Engineer: The target is archease from Chloroflexota.

Target sequence: MIDAMGRGFEEVSHTADVALRIWGRDLAELFINAARGLAWLMADPDTVQPTVAVPLELTAYDAETLLVSWLGELLYRNERDGTLFTTFEIEEITPTHLRGVAKGGPAQEIRQPIKAVTFSDLAIRRAERGLEVTVVFDV

Starting binder sequence: DDDDDELEEEIYELLQEMPENLQKILEYAAEIIVLIEMLIAVINDDDGDDEDDEEKAAKIIKKLKKAIRELQYAAYKFKQAFRFYLIYIARKNQ

Backbone model:
Amino acid sequence: MIDAMGRGFEEVSHTADVALRIWGRDLAELFINAARGLAWLMADPDTVQPTVAVPLELTAYDAETLLVSWLGELLYRNERDGTLFTTFEIEEITPTHLRGVAKGGPAQEIRQPIKAVTFSDLAIRRAERGLEVTVVFDV
Amino acid sequence: DDDDDELEEEIYELLQEMPENLQKILEYAAEIIVLIEMLIAVINDDDGDDEDDEEKAAKIIKKLKKAIRELQYAAYKFKQAFRFYLIYIARKNQ
């Protein structure tokens, strides 16, 4: 737990899939830490040199759907282009809209392929560390 | 080889997932229509009371919000499955 306090995510036990508990002081930090957690699950981010920067703009019905769309876009582009995104800037975010930049490059090895980001028990809530959410990934 | 088998299985799963999520969209759209009709009926009951009507409307609105969210989830899953299908079918055809 102490080692995870500064990075804003931790892996939690799940039956057949992989889950991360993610936190942030606000919505932007929550989304950045979620994206950093996804990259951490898939590979060693320290092995990725950021050779591309991708502007992203997303809209969604609510913050939970926006989060899935955010992580799902990163996963889709990883599958499509081989880019593992490791650094993120969010320029604007509301519960229904996100504009930002994801930066990354090729990973030497994918240690955990992720098939999908799920909506399983997905709820962003206020907690002691600010906003908190648990995201379940299909593997 | 093993990679081809995995790719073909992923394609098959995506092809199964797409109509499943379309079916969910249809089911939630039908539920939303029913809930809206019920809400209209509650609002048009000008002889009804008052507190019961407000509670009924609030309950219907809560169900409506949930149904809209589930429809959005299914729509997103369909879109995601389709664009992964396109990746995998292009990869298979290489």
């Amino acid at each position: 737990m102490i080692d995870a306090m500064g990075r804003g995510f931790e892996e939690v036990s799940h039956t057949a899939d992989v889950a991360l508990r993610i936190w942030g002081r606000d919505l932007a930090e929550l989304f950045i830490n979620a994206a950093r957690g996804l990259a951490w699950l898939m590979a060693d981010p320290d092995t990725v040199q950021p050779t591309v920067a991708v502007p992203l703009e997303l809209t969604a019905y609510d913050a939970e759907t926006l989060l899935v769309s955010w992580l799902g876009e990163l996963l889709y582009r990883n599958e499509r282009d081989g880019t593992l995104f490791t650094t993120f800037e969010i320029e604007e975010i509301t519960p229904t809209h996100l504009r930002g930049v994801a930066k990354g490059g090729p990973a030497q090895e994918i240690r955990q392929p992720i098939k999908a980001v799920t909506f399983s028990d997905l709820a962003i809530r206020r907690a002691e560390r600010g906003l908190e959410v648990t995201v379940v990934f299909d593997v | 080889d093993d990679d081809d088998d995995e790719l073909e299985e992923e394609i098959y799963e995506l092809l199964q997932e797409m109509p499943e999520n379309l079916q969910k969209i249809l089911e939630y759209a039908a539920e939303i229509i029913v809930l809206i009709e019920m809400l209209i009926a509650v609002i048009n009951d000008d002889d009804g009371d008052d507190e019961d009507d407000e509670e009924k409307a609030a309950k219907i609105i809560k169900k409506l919000k949930k149904a809209i969210r589930e429809l959005q989830y299914a729509a997103y899953k369909f879109k995601q499955a389709f664009r992964f299908y396109l990746i995998y079918i292009a990869r298979k055809n290489q």

Analyst: All structures and binding effects here are computed predictions rather than laboratory measurements.

Engineer: How would you describe the impact of Ile68→Arg/Tyr73→Ile/Leu86→Glu, in the binder's second helix?

Analyst: Positive, most likely, so this design becomes the baseline. Arg68 only grazes target Tyr61, which isoleucine packed against. Ile73 keeps tyrosine's contact with target Phe119, and position 86 makes no lasting contact either way. These contacts don't explain the gain.

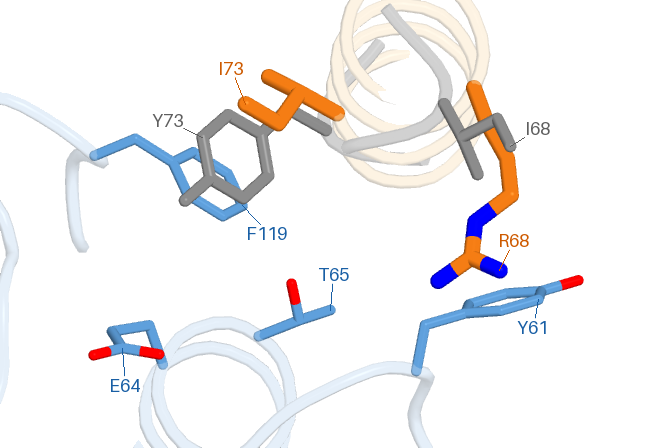
Tyr73→Ile and Ile68→Arg near target Tyr61 and Phe119, with old side chains gray, new ones orange and target residues blue. Here and below, any dashes link polar atoms that lie close in one sampled model; the text follows the consensus of the predictions, so the two can differ.

Engineer: Does Leu14→Lys/Arg69→Tyr/Ile73→Asp improve or worsen binding?

Analyst: It is predicted to worsen it greatly. The binder shifts, and first-helix Lys14 gains a salt bridge to target Glu79, while binder Glu10 and Glu13 lose theirs to target Lys115. Position 69 trades its salt bridge with target Asp62 for packing on target Phe119. Asp73 hydrogen-bonds to that residue's backbone, perhaps a poor substitute for nonpolar packing.

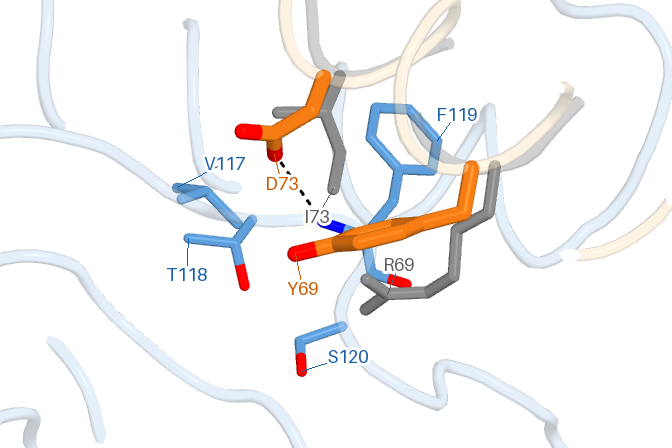
Ile73→Asp and Arg69→Tyr near target Phe119, with the old binder laid onto the new pose.

Engineer: What affinity change is expected for Arg69→Tyr/Tyr76→Phe/Gln80→Leu?

Analyst: A large decrease, with no reliable pose. Besides Arg69's charge, this removes the groups through which binder Tyr76 and Gln80 hydrogen-bond to the target backbone at Val68 and Gly72. Any of these losses could matter.

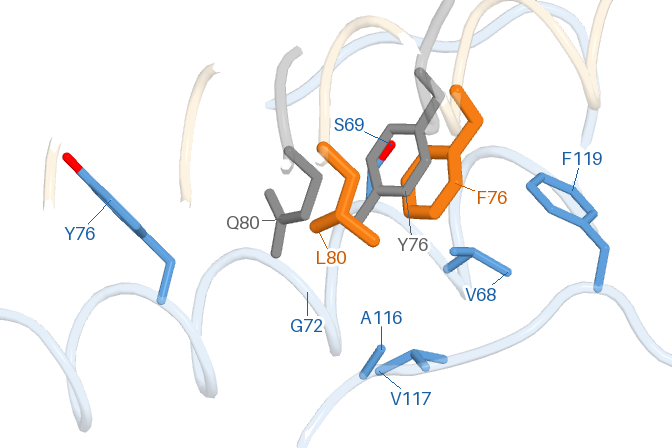
Tyr76→Phe and Gln80→Leu near target Val68, Ser69 and Gly72.

Engineer: Can Arg68→Lys/Lys92→Leu out-bind the baseline?

Analyst: Yes, it is predicted to, and it becomes the baseline. Lys68 packs against target Tyr61, while position 92, near the binder's end, still makes no stable contact. Binder Arg69 also gains packing on target Tyr61, binder Lys65 a backbone hydrogen bond to it, and Ile73 a contact with target Thr65. This snugger fit may explain the gain.

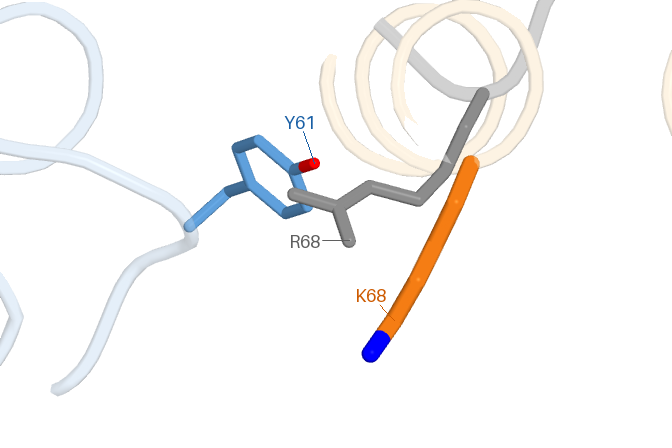
Arg68→Lys beside target Tyr61.

Engineer: Does Arg69→Tyr/Gln80→Tyr/Arg91→Tyr make the binder bind better?

Analyst: No, predicted binding is far worse, and the placement is uncertain. Tyrosine cannot replace the salt bridges from Arg69 to target Asp62 and Arg91 to target Glu79. It may also be too bulky where Gln80 meets target Gly72.

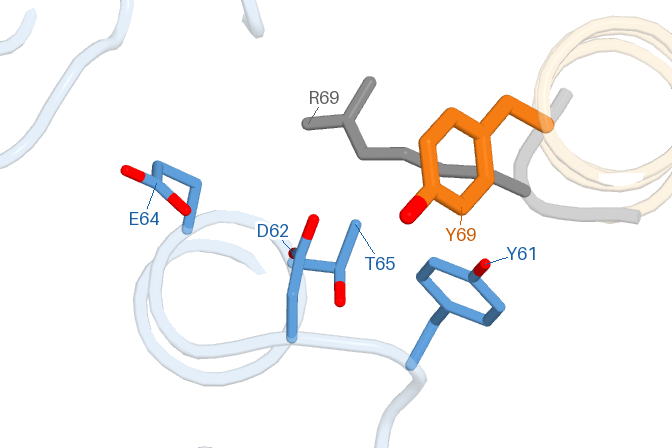
Arg69→Tyr near target Tyr61 and Asp62, with the variant laid onto the earlier design's pose.

Engineer: What is the impact of Ile73→Arg/Tyr76→Phe?

Analyst: Negative, most likely. Arg73 keeps contact with target Phe119 but not Thr65. Phe76 still packs on target Val68, Ser69 and Phe119, but lacks the hydroxyl for a hydrogen bond. Binder Arg69 also loses its salt bridge.

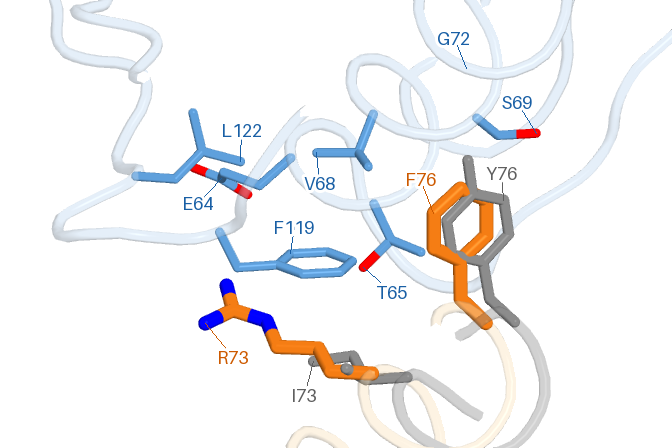
Tyr76→Phe and Ile73→Arg near target Thr65, Val68 and Phe119.

Engineer: Does Gln80→Ile/Phe84→Leu help or hurt?

Analyst: It is predicted to hurt badly. Ile80 cannot hydrogen-bond to target Gly72 and only brushes target Ala116. Phe84 lay against target Leu75, Tyr76 and Glu79, whereas leucine reaches only Glu79, suggesting it underfills that patch.

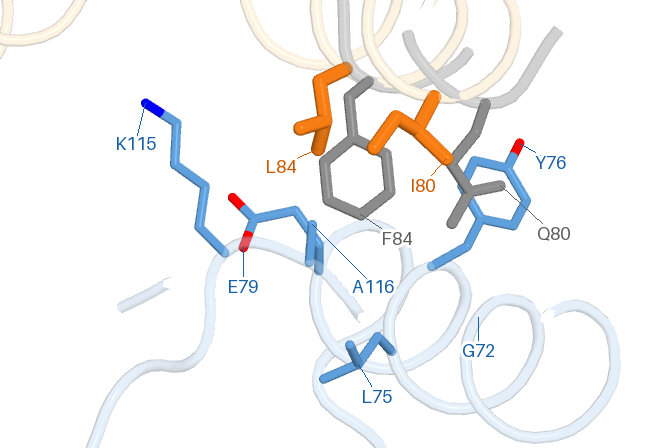
Phe84→Leu and Gln80→Ile near target Gly72, Leu75, Tyr76 and Glu79.

Engineer: What affinity change is expected for Glu13→Asp/Gln80→Leu?

Analyst: A steep decrease, with no dependable pose. Glu13, in the first helix, has only marginal contact with target Lys115 in the baseline. That makes losing Gln80's polar amide the likelier cause, though it isn't tested alone.

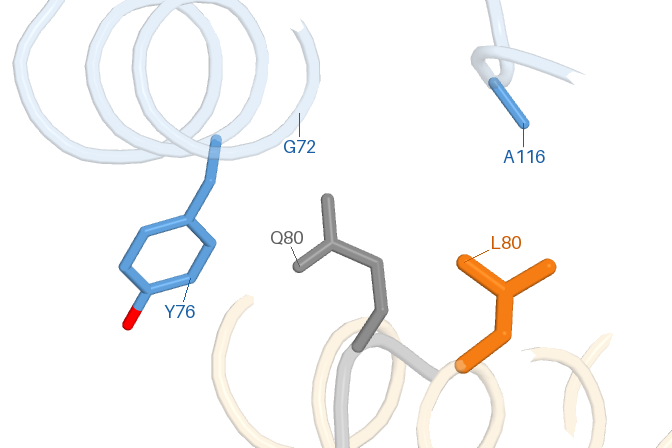
Gln80→Leu near target Gly72, Tyr76 and Ala116.

Engineer: Can Gln72→Phe/Tyr76→Ile/Arg83→Asn beat the baseline?

Analyst: No, it is a predicted tie, so the baseline stays. Phe72 extends glutamine's contact with target Tyr61 to Ala60 and Thr65. Ile76 packs on target Thr65 and Phe119, leaving Val68 and Ser69. Asn83 still touches target Tyr76 but loses the salt bridge to target Glu73. The hydrogen bonds from binder positions 76 and 80 also vanish, so the new packing may offset polar losses.

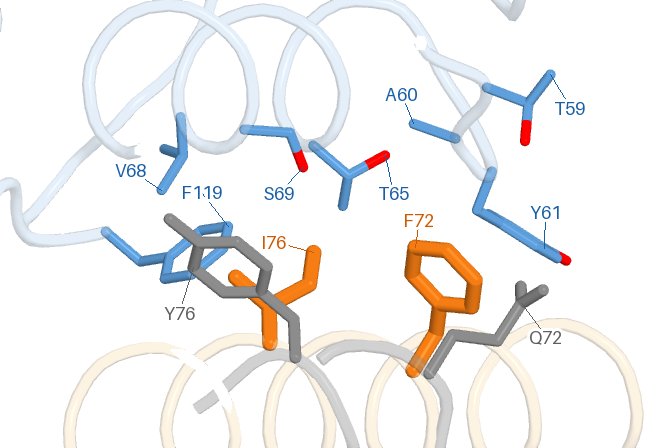
Tyr76→Ile and Gln72→Phe near target Ala60, Tyr61, Thr65 and Phe119.

Engineer: Does Lys68→Ile/Ile73→Tyr give tighter binding?

Analyst: No, predicted binding falls. These starting residues still pack on target Tyr61 and Phe119, but position 73 loses target Thr65, and binder Lys65 loses its backbone hydrogen bond. The lysine and isoleucine pair seems to seat the helix better.

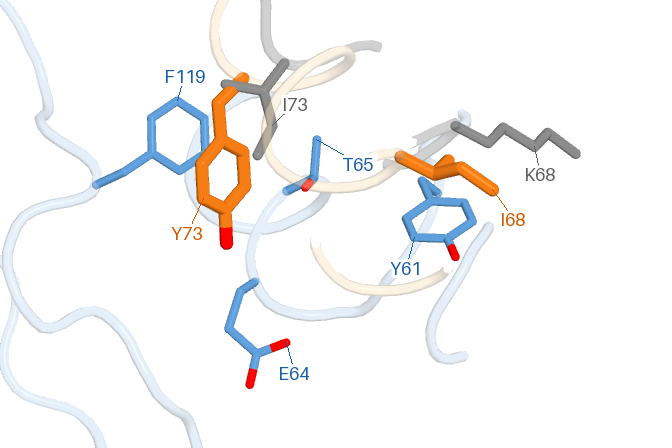
Ile73→Tyr and Lys68→Ile near target Tyr61, Thr65 and Phe119.

Engineer: How would you describe the effect of Lys65→Leu/Ile73→Val/Arg91→Tyr?

Analyst: Strongly negative, most likely, with no convincing pose. Lys65 bonds to target Tyr61 through its backbone, which leucine could also do. Valine offers target Thr65 and Phe119 less to pack against, and Tyr91 cannot form a salt bridge with target Glu79. The causes can't be separated.

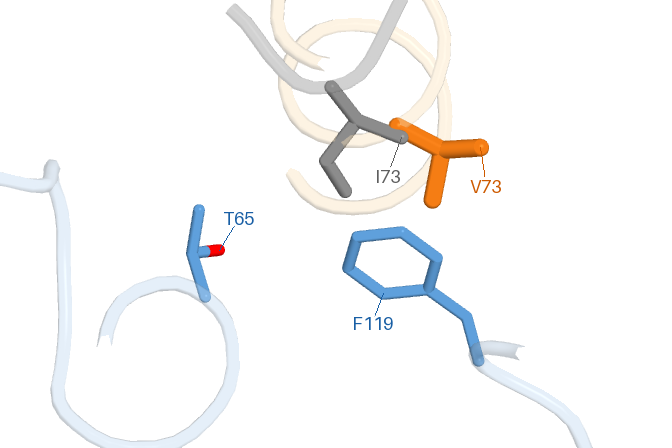
Ile73→Val near target Thr65 and Phe119.

Engineer: Does Lys77→Tyr/Arg83→Gln/Phe84→Ala improve or worsen binding?

Analyst: It worsens it sharply in the prediction, which finds no clear placement. Tyrosine replaces a flexible chain lying on target Phe119, and glutamine removes the charge facing target Glu73. Since an earlier design ties without that charge, losing Phe84's ring seems the stronger suspect.

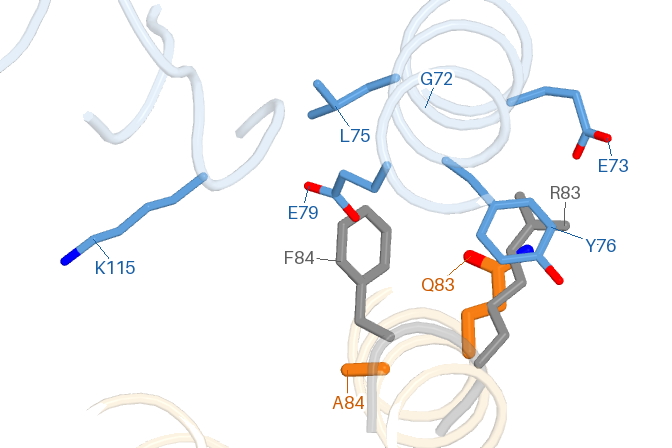
Arg83→Gln and Phe84→Ala near target Glu73, Leu75, Tyr76 and Glu79.

Engineer: What affinity change is expected for Tyr76→Trp/Lys77→Ile/Phe84→Tyr?

Analyst: A decrease. Trp76 adds contact with target Gly72 but loses the hydrogen bond to target Val68, while Ile77 stays on target Phe119. Tyr84 hydrogen-bonds to the backbone of target Tyr76 but leaves target Leu75. Binder Lys68 also slips off target Tyr61, so the larger rings may disturb the fit.

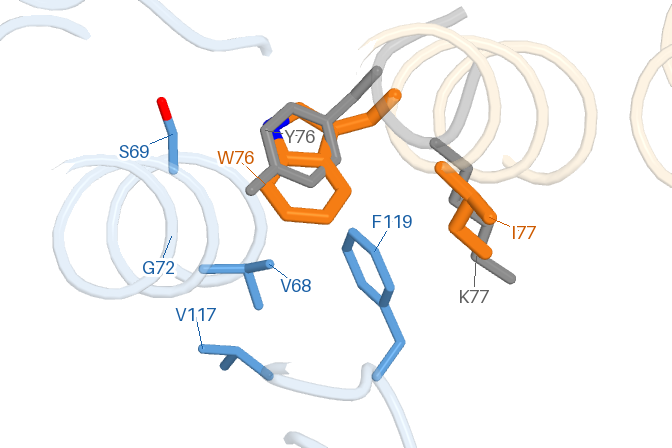
Tyr76→Trp and Lys77→Ile near target Val68, Gly72 and Phe119.

Engineer: Can Arg69→Lys/Lys77→Asn/Phe84→Arg out-bind the baseline?

Analyst: No, it is predicted to fall short. Lys69 preserves the salt bridge to target Asp62, but the shorter Asn77 scarcely reaches target Phe119. Arg84 leaves the patch around target Leu75 and hydrogen-bonds to the backbone of target Lys115, which apparently doesn't compensate.

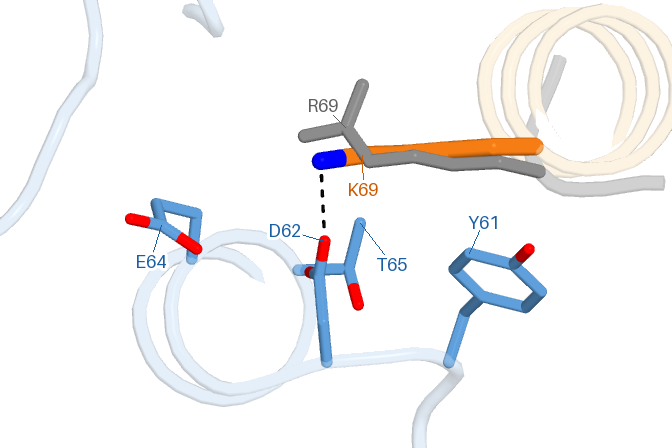
Arg69→Lys near target Tyr61 and Asp62.

Engineer: Does Arg69→Lys/Lys77→Phe make it bind better?

Analyst: No, predicted binding is much worse. Lys69 keeps the salt bridge but stops packing on target Tyr61 and Asp62. Phe77 contacts target Phe119, while binder Tyr76 loses that contact, so the new ring may crowd its neighbor.

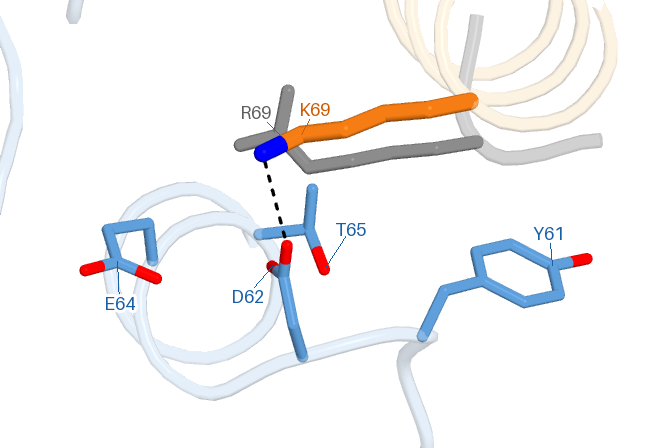
Arg69→Lys beside target Tyr61, Asp62 and Thr65.

Engineer: What is the impact of Glu13→Leu/Tyr76→Leu/Tyr88→Arg?

Analyst: Negative, most likely. Leu13 loses a faint contact with target Lys115. Leu76 keeps tyrosine's packing partners without its hydrogen bond, and binder Gln80 and Glu10 lose their polar links too. Arg88 turns packing on target Glu79 into a salt bridge, seemingly too little in return.

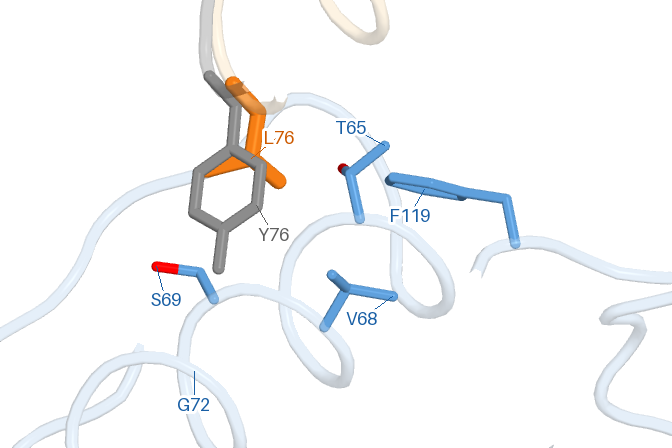
Tyr76→Leu near target Val68, Ser69 and Phe119.

Engineer: Does Arg69→Leu/Phe84→Trp/Tyr88→Gln help or hurt?

Analyst: It is predicted to hurt. Trp84 keeps phenylalanine's partners, and Gln88 hydrogen-bonds to target Glu79. Uncharged Leu69, however, only skims target Asp62 and Thr65, and its lost salt bridge plausibly contributes.

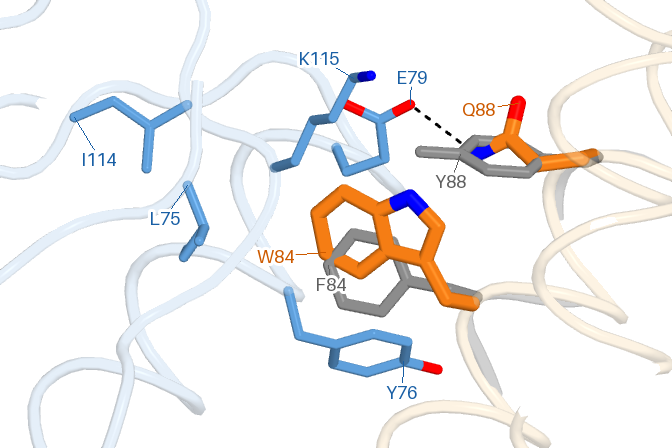
Phe84→Trp and Tyr88→Gln near target Leu75, Tyr76 and Glu79.

Engineer: Which design is best overall?

Analyst: The fourth, which carries Ile68→Lys/Tyr73→Ile/Leu86→Glu/Lys92→Leu relative to the start. It is predicted to bind better, with a confidently modelled interface.

Final sequence: DDDDDELEEEIYELLQEMPENLQKILEYAAEIIVLIEMLIAVINDDDGDDEDDEEKAAKIIKKLKKAKRELQIAAYKFKQAFRFYEIYIARLNQ

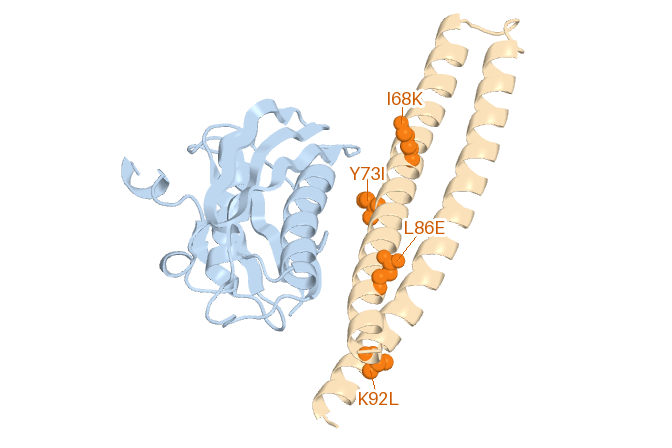
The final complex, with the target pale blue, the binder pale orange and side chains that differ from the start as orange spheres.

Engineer: What does this target want from a binder?

Analyst: The predictions favor one long helix combining nonpolar packing with polar anchors, though no substitution is tested alone. Binder Lys68 and Gln72 lie on target Tyr61, compact Ile73 spans target Thr65 and Phe119, and flexible Lys77 rests on Phe119. Binder Phe84, supported by Ile87 and Tyr88, covers the patch around target Leu75, Tyr76 and Glu79.

The favored anchors are binder Gln80 and Tyr76, which hydrogen-bond to the target backbone, and Arg69, Arg83 and Arg91, which pair with target Asp62, Glu73 and Glu79. Binder Glu10 adds a salt bridge to target Lys115. Binder positions 72, 76 and 83 can change together without a predicted loss.

The predictions argue against nonpolar or aromatic residues at binder position 80, small or charged ones at 84, charge at 73, rings at 77, and giving up the arginines at 69 and 91.